Mutations in an antibody Fv modelled against a hemerythrin-like protein

The target is a hemerythrin-like domain-containing protein from unclassified Candidatus Epulonipiscium, possibly a single domain of it.

Target sequence: MIKWQDSYKVGIDMVDEQHKVLFDIVIQTEHILNQYAYDKYDSIIELLQKLKEYTIFHFEQEEEIMIKANYNKFFEHKVLHTDFIEKLEELVGGVDIQTDDEVIKNILIFLIEWLTEHILKVDKNMAKKISDI

Starting Fv, with VH and VL each numbered sequentially: VH: QVQLQESGPGLVKPSETLSLTCSISGVSFFSNYFSWIRQSPGKGLEWIGYIYFPGRTKYNPSLKSRLTISVDTSKNQFSLKITSVTAADTAVYYCASEDFVYPTGFDYWGQGTPVTVSS VL: EIVLTQSPATLSVSPGGRASLSCRASQSVRNHLSWYQQKPGQAPRLVIYGGSNLATDISPRFSGSRSGTDFNLTISRMQSGDFAVYFCQQDLNGLNTFGQGTKLEIK

Predicted complex (target, then binder):
């Protein structure tokens, strides 16, 4: 079961709020996937599209922060963002009303594992470096 | 506690620009849609457009060419501009919000502000 | 454009009675339909969302249902505060439209 934790905060309020929104979308999608509703797949597809749109927005916001701070690892960080968006577009674009629940579950596991690792290792280091200016 | 409040001039001359502002408290621009909706005797309730994720908008196609919705996150405000107004733009204007992740319809509304387009 | 057609235009109901209001969509909106109550001089107030979900602080005397493109709002045991204009609204694909309203008045 996926859960947001305060230990995921990186210390930039806007970034922390947006990370929580990303987690909330995945958590809501998992919740709907576990329901006995024959129309749940339309809702799941809608939430996955919201996740894609929000991820693009969120990465743009982080990249703007890095540019304004002249963050020395900006290009390395942006490559990680670009690679994830490409993977996310592939995974979300392949989901339809005929997609097996196990496929959707594996997508959610991948997304949460990637987000958690990115936040704790990459975004946290970014936030620390920016605050040290 | 969520609060939305519209402000702006109540009278606008034909062919000029209508400008309104909505002040927001208790909700976030990062997790909500913010809409303008108007109500007139001839057309009832009409959705004008929304803004979300500061800078992303969707407009009612029938009005799109005359609309701008914008946000000032530092003031917790979003705004509506309608250019080249006519008598058909006379209405009560509402701002409203809806949660992005957990959609519940427009669950918060301002009190509304009447706007008259007249010479 | 998705058109929502409400019927009847006016419905007269005795206090304590039951009201049933109809909203028909011109094409499928799935469960993307909400109902609003509006009293004179006030903003609309959300009563039902997602076709059948009760909004915060709304009496369970209100219920929503769907059959295909036909949606209904039912109010049982009508109270004085329930006499108002009711609007349906759809938000499929982020393009919002409203029905023309049903006036619910005391018989």
């Amino acid at each position: 079961m996926i859960k947001w934790q305060d230990s995921y905060k990186v210390g930039i309020d806007m970034v922390d709020e947006q990370h929580k929104v990303l987690f909330d979308i995945v958590i809501q999608t998992e919740h709907i996937l576990n329901q006995y509703a024959y129309d749940k797949y339309d809702s799941i597809i809608e939430l996955l599209q919201k996740l894609k749109e929000y991820t693009i927005f969120h990465f743009e916001q982080e990249e703007e922060i890095m540019i304004k701070a002249n963050y020395n690892k900006f290009f390395e960080h942006k490559v990680l963002h670009t690679d994830f968006i490409e993977k996310l577009e592939e995974l979300v674009g392949g989901v339809d009303i005929q997609t097996d629940d196990e496929v959707i579950k594996n997508i959610l596991i991948f997304l949460i594992e990637w987000l958690t690792e990115h936040i704790l290792k990459v975004d946290k280091n970014m936030a620390k470096k920016i605050s040290d200016i | 506690q969520v609060q939305l409040q519209e402000s702006g001039p109540g009278l606008v001359k034909p062919s000029e620009t209508l400008s309104l502002t909505c002040s927001i408290s208790g909700v976030s621009f990062f997790s909500n849609y913010f809409s303008w909706i108007r109500q007139s005797p001839g057309k009832g309730l009409e959705w004008i457009g929304y803004i979300y994720f500061p800078g992303r908008t969707k407009y009612n196609p029938s009005l799109k060419s005359r609309l701008t919705i914008s946000v000032d996150t530092s003031k917790n405000q979003f705004s509506l501009k309608i250019t080249s107004v006519t008598a058909a733009d006379t209405a009560v204007y509402y701002c409203a919000s809806e949660d992005f992740v957990y959609p519940t319809g427009f669950d918060y509304w301002g009190q509304g502000t009447p706007v008259t387009v007249s010479s | 454009e998705i058109v929502l057609t409400q019927s009847p235009a006016t419905l007269s109901v005795s206090p304590g009675g039951r009201a049933s209001l109809s909203c028909r969509a011109s094409q499928s909106v799935r469960n993307h339909l909400s109902w609003y109550q509006q009293k004179p001089g006030q903003a609309p107030r959300l009563v039902i969302y997602g076709g059948s979900n009760l909004a915060t602080d709304i009496s369970p005397r209100f219920s929503g249902s769907r059959s295909g493109t036909d949606f209904n709002l039912t109010i049982s045991r009508m109270q004085s505060g329930d006499f108002a204009v009711y609007f349906c609204q759809q938000d499929l694909n982020g393009l919002n439209t409203f029905g023309q309203g049903t006036k619910l008045e005391i018989k």

All structures and binding effects described here come from computational prediction, and none has been measured.

The first candidate, VH R56F in CDR-H2, is predicted to weaken binding greatly. In the starting design, the arginine lies against target F57 and forms a salt bridge with target E60. Phenylalanine cannot pair with a carboxylate, which may contribute, but the mutant complex is too uncertain to show why it suffers. The starting design remains the baseline.

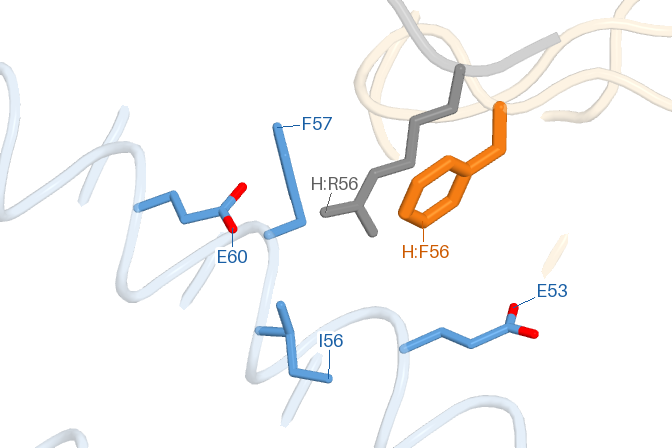
VH R56F beside target E53, F57 and E60, with the old side chain gray, the new one orange and target residues blue. Throughout, dashed lines are the polar contacts of just the one model drawn; the discussion ignores those that don't recur across predictions.

VH Y33S in CDR-H1 with VH P103L in CDR-H3 is predicted to be harmless, though no improvement. Both original residues only graze target K50. The leucine does likewise, the serine has no consistent contact, and VL R66 gains a salt bridge with target D39. Neither original side chain appears essential, and the baseline is unchanged.

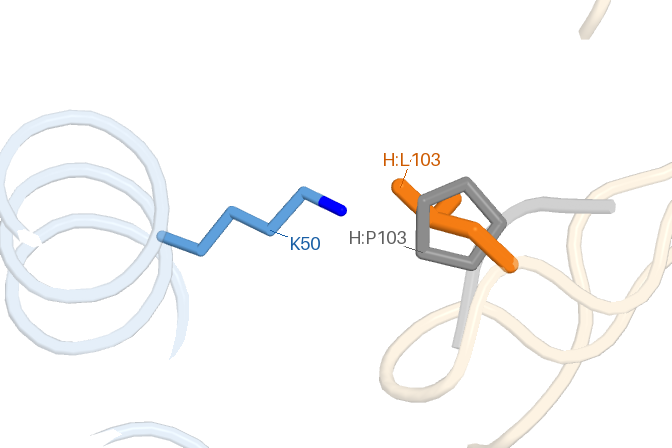
VH P103L near target K50.

Pairing VH F53Y in CDR-H2 with VL R30K in CDR-L1 leaves predicted binding about the same. The tyrosine keeps the phenylalanine's contacts with target Y54 and F57 but loses target E53. The lysine still rests against target D42, without the arginine's salt bridges to target D42 and E46. These conservative changes seem tolerable despite the losses, but are not carried forward.

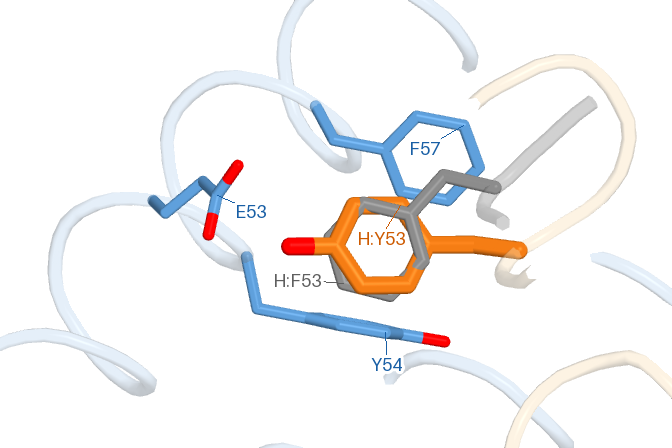
VH F53Y with target E53, Y54 and F57.

The candidate carrying VH F30V and VH S31M, both in CDR-H1, is expected to be a weaker binder. VH F30 sits against target M14, E17 and F57, and its backbone hydrogen-bonds to target Y54. Valine keeps all of this except target M14. The methionine trades serine's slight contact with target V21 for packing against target E17. Poorer filling of the phenylalanine's site is a plausible cause, and both mutations are dropped.

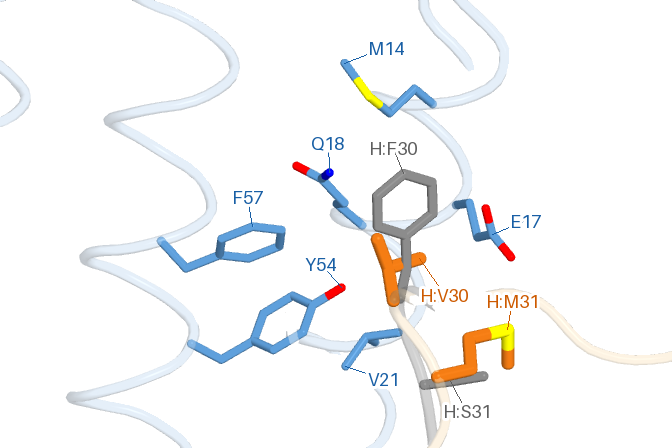
VH F30V and S31M among target M14, E17, V21, Y54 and F57.

VH F30R together with VH F53I is predicted to be very harmful and is discarded. Both phenylalanines contact target F57 and Y54, and without them the Fv cannot be placed reliably. A charged arginine may suit this largely hydrophobic patch poorly, although its effect cannot be separated from the isoleucine's.

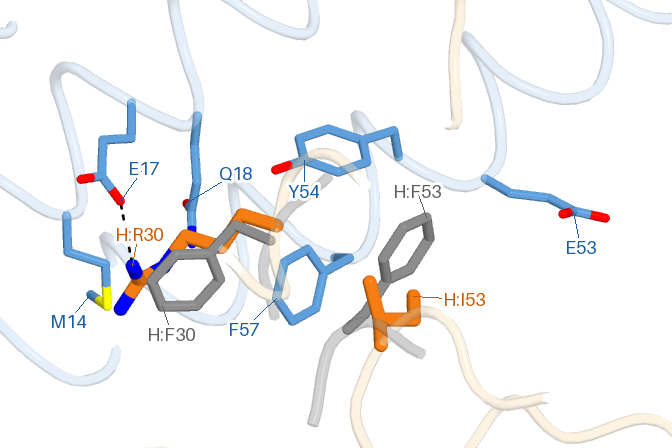
VH F30R and F53I near target M14, E17, Y54 and F57.

On its own, VH P103D is predicted to strengthen binding. Where proline merely brushes target K50, aspartate forms a salt bridge with it. That pairing probably outweighs the nearby like charge of target E46, and would explain why leucine offered no evident gain here. Elsewhere, VL R66 gains a salt bridge with target D39, while VL R30 loses its bridge with target D42. This candidate becomes the baseline.

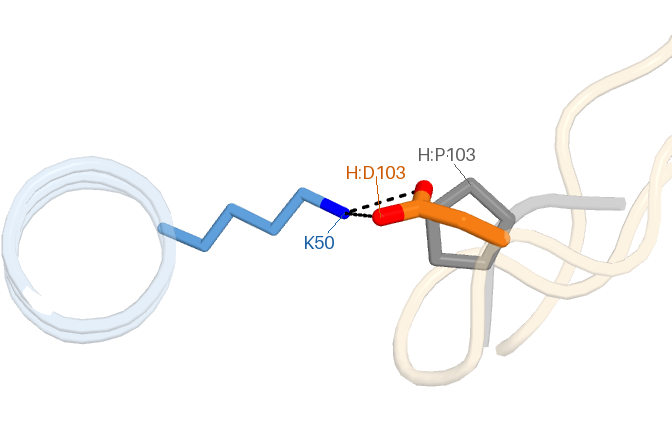
VH P103D beside target K50.

Adding VH S28T and VH Y33A in CDR-H1 is predicted to be harmful. Threonine keeps serine's hydrogen bond to target E17 and adds packing, while alanine loses the faint contact with target K50. VH Y52 loses its hydrogen bond and packing with target E53, but VH Y102 gains target D24 and VL R30 regains its bridge with target D42. These mixed shifts give no clear explanation, and the baseline stands.

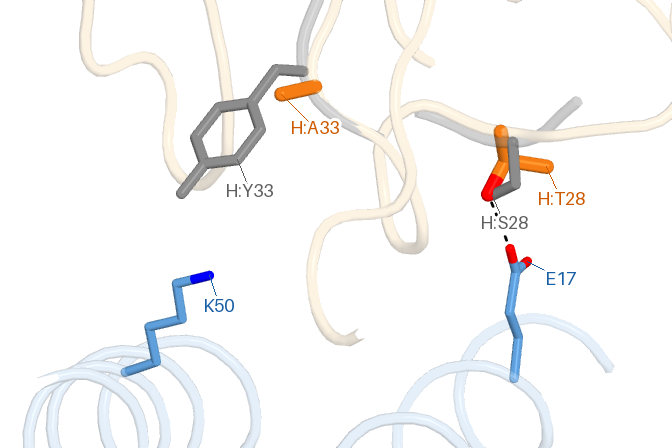
VH S28T and Y33A with target E17 and K50.

VH F53L combined with VH R56K is predicted to be helpful. Leucine preserves the phenylalanine's contacts with target E53, Y54 and F57, so an aromatic ring appears unnecessary. The arginine, which in this baseline only skims target E53, F57 and E60, gives way to a lysine that forms a salt bridge with target E53. VH F30 also reaches target Q18. The new charge pair may account for the gain, though neither mutation is tested alone. Both enter the baseline.

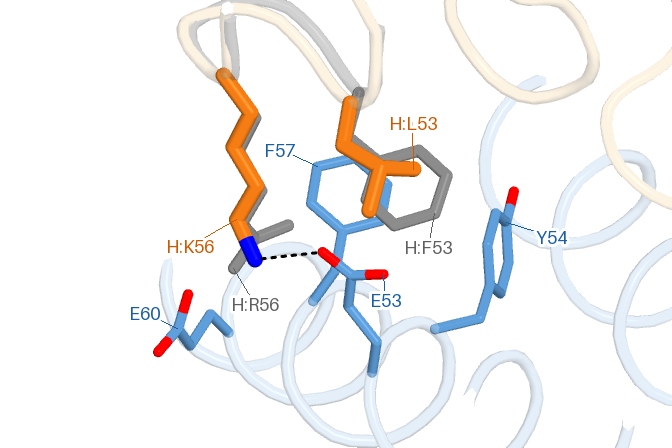
VH F53L and R56K with target E53, Y54, F57 and E60.

With VH Y102F in CDR-H3 and VL R30D, the Fv is expected to be a weaker binder. The phenylalanine retains tyrosine's contact with target Q28 and adds target D24. The aspartate, however, forfeits arginine's salt bridge with target E46 and puts a negative charge near target D42. Repulsion on this acidic surface is the likelier cause, and neither mutation is kept.

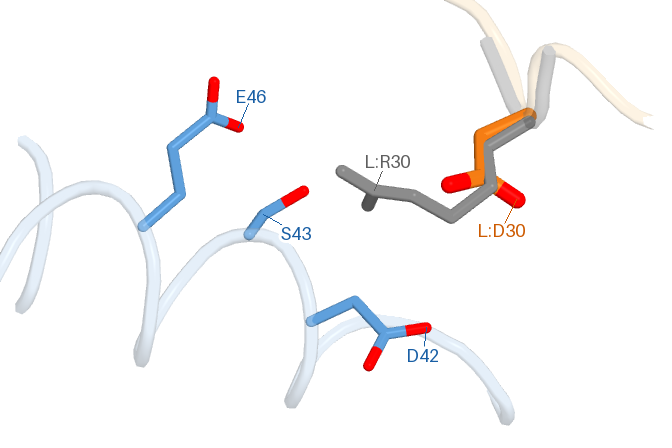
VL R30D facing target D42, S43 and E46.

Predicted binding falls sharply with VH F30I and VH V101D, and the pair is rejected. The mutations remove the CDR-H1 ring and the CDR-H3 valine that nestles against target D24, I25 and Q28. No dependable arrangement of the complex emerges. An aspartate between a hydrophobic residue and another carboxylate is plausibly costly, but the isoleucine could also be responsible.

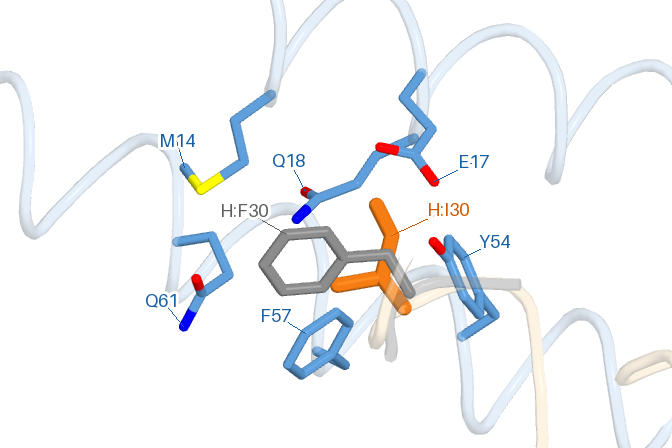
VH F30I laid onto the earlier design's pose, near target M14, E17, Y54 and F57.

VH S28G with VH D99S in CDR-H3 is expected to give a stronger binder. Glycine gives up serine's hydrogen bond to target E17, yet the backbones of VH F29, F30 and S31 all gain hydrogen bonds to that glutamate. Glycine may give the loop the room or flexibility to cradle it. VH position 99 has no consistent target contact before or after, although removing a negative charge could help against an acidic face. The pair joins the baseline.

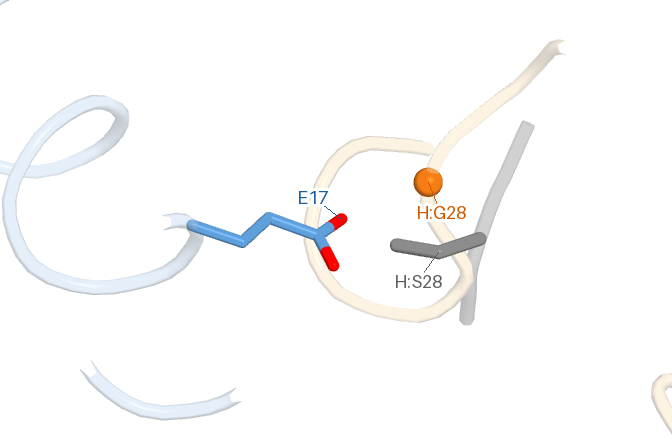
VH S28G next to target E17.

The double mutation VH F29Q and VH F30L is predicted to weaken binding severely. Neither new residue holds a stable contact, so the packing of VH F30 and the backbone bonds to target E17 and Y54 disappear. Even the unchanged VH S31 lets go of target E17. This suggests that one or both rings hold CDR-H1 in position, and both are retained.

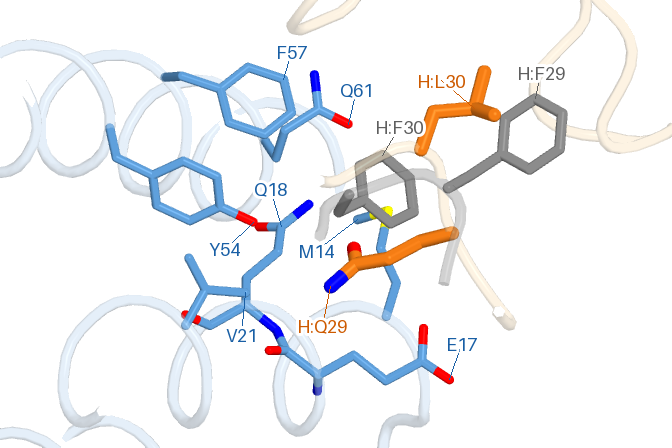
VH F29Q and F30L near target M14, E17, Q18, Y54 and F57.

VH F30Y alongside VL H32R in CDR-L1 makes little predicted difference. Tyrosine reproduces the phenylalanine's packing against target M14, E17, Q18 and F57, along with its backbone bonds, consistent with a site that prefers an aromatic ring. Arginine turns histidine's hydrogen bond with target E46 into a salt bridge, and VH Y102 picks up target D24. With no net benefit, the baseline stays.

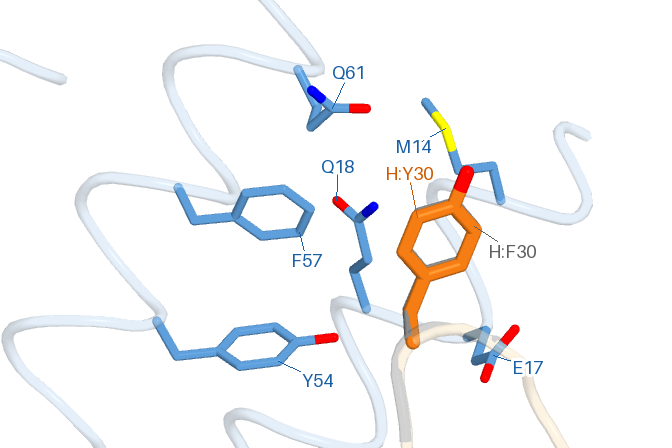
VH F30Y among target M14, E17, Q18, Y54 and F57.

The single mutation VH E98S in CDR-H3 is predicted to be harmless but brings no gain, and is not adopted. Neither side chain engages the target consistently. Removing a negative charge from this loop therefore does not seem helpful in itself.

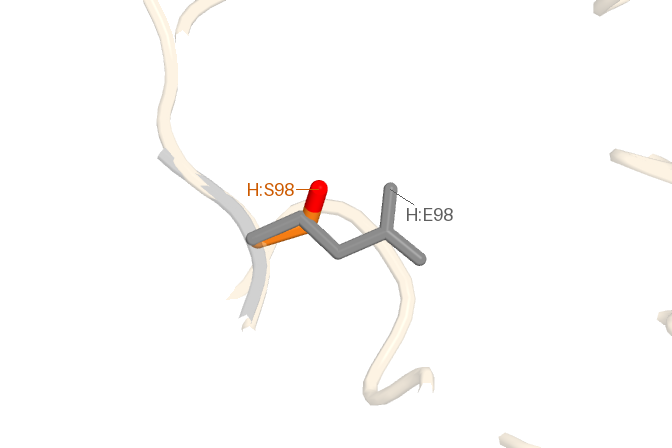
VH E98S, with no target residue close enough to be drawn.

Combining VH V101S with VL R30T is predicted to be strongly harmful. Serine stays against target D24 and I25 and hydrogen-bonds to the backbone of target V21, but loses valine's contact with target Q28. Threonine touches target D39 in place of arginine's partners, target D42 and E46. VH F100 and Y102 gain contacts, while VH L53 loses target E53. The additions apparently cannot make up for the lost hydrophobic bulk, positive charge or both, and the baseline holds.

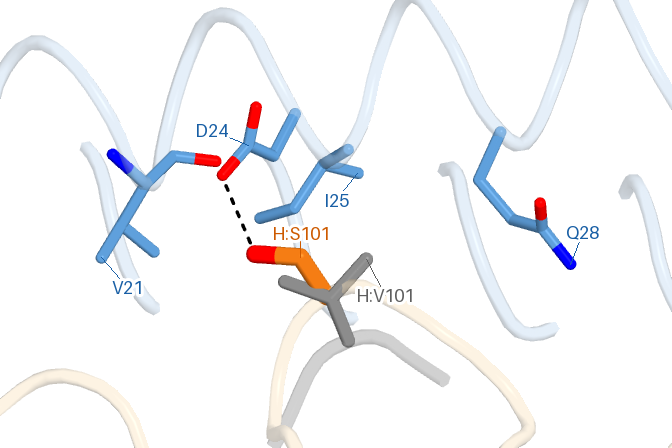
VH V101S with target V21, D24, I25 and Q28.

A candidate with VH G28S and VH L53N is expected to be a much weaker binder and is set aside. Serine recovers its hydrogen bond to target E17, but the backbone bonds from VH F29, F30 and S31 vanish, supporting the proposed role of glycine. The polar asparagine keeps only target F57 of leucine's partners, losing target E53 and Y54. Both changes may contribute.

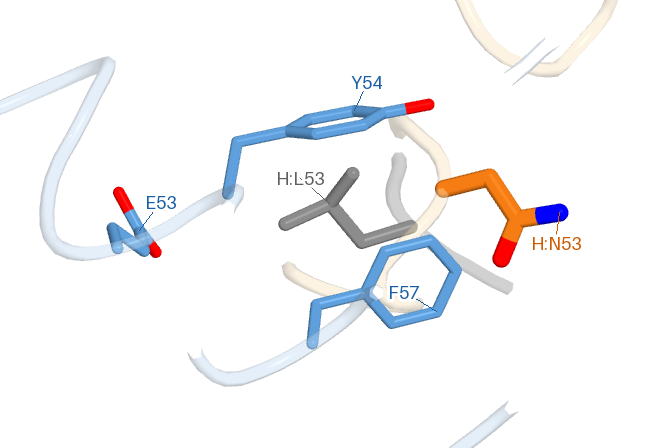
VH L53N near target E53, Y54 and F57.

The best design carries VH S28G, F53L, R56K, D99S and P103D, with VL unchanged. Its interface is modelled with confidence, and it is predicted to bind far more strongly than the starting Fv.

Final sequences: VH: QVQLQESGPGLVKPSETLSLTCSISGVGFFSNYFSWIRQSPGKGLEWIGYIYLPGKTKYNPSLKSRLTISVDTSKNQFSLKITSVTAADTAVYYCASESFVYDTGFDYWGQGTPVTVSS VL: EIVLTQSPATLSVSPGGRASLSCRASQSVRNHLSWYQQKPGQAPRLVIYGGSNLATDISPRFSGSRSGTDFNLTISRMQSGDFAVYFCQQDLNGLNTFGQGTKLEIK

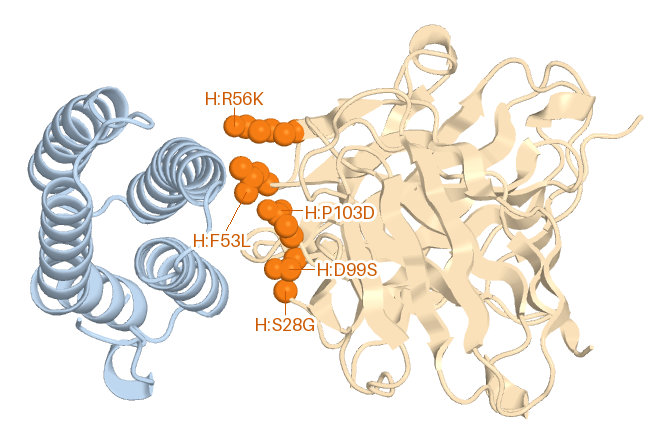
The final complex, with the target pale blue, the Fv pale orange and the side chains that differ from the start as orange spheres.

The predictions favor a binder that covers the target's hydrophobic patches and complements the charges around them. Around target M14, Y54 and F57, they favor phenylalanine or tyrosine at VH 30, with VH F29 retained, and leucine or an aromatic residue at VH 53. Glycine at VH 28 accompanies a backbone grip on target E17. Valine at VH 101 suits the patch at target I25 and Q28. Among charges, they favor aspartate at VH 103 for target K50, lysine at VH 56 for target E53, and a basic residue at VL 30 facing target D42 and E46.

They argue against aliphatic or charged residues at VH 30, small polar or acidic ones at VH 101, asparagine at VH 53, phenylalanine at VH 56, and aspartate or threonine at VL 30. Most of these preferences are inferred from paired mutations, so the evidence for single positions is firmest at VH 56 and VH 103.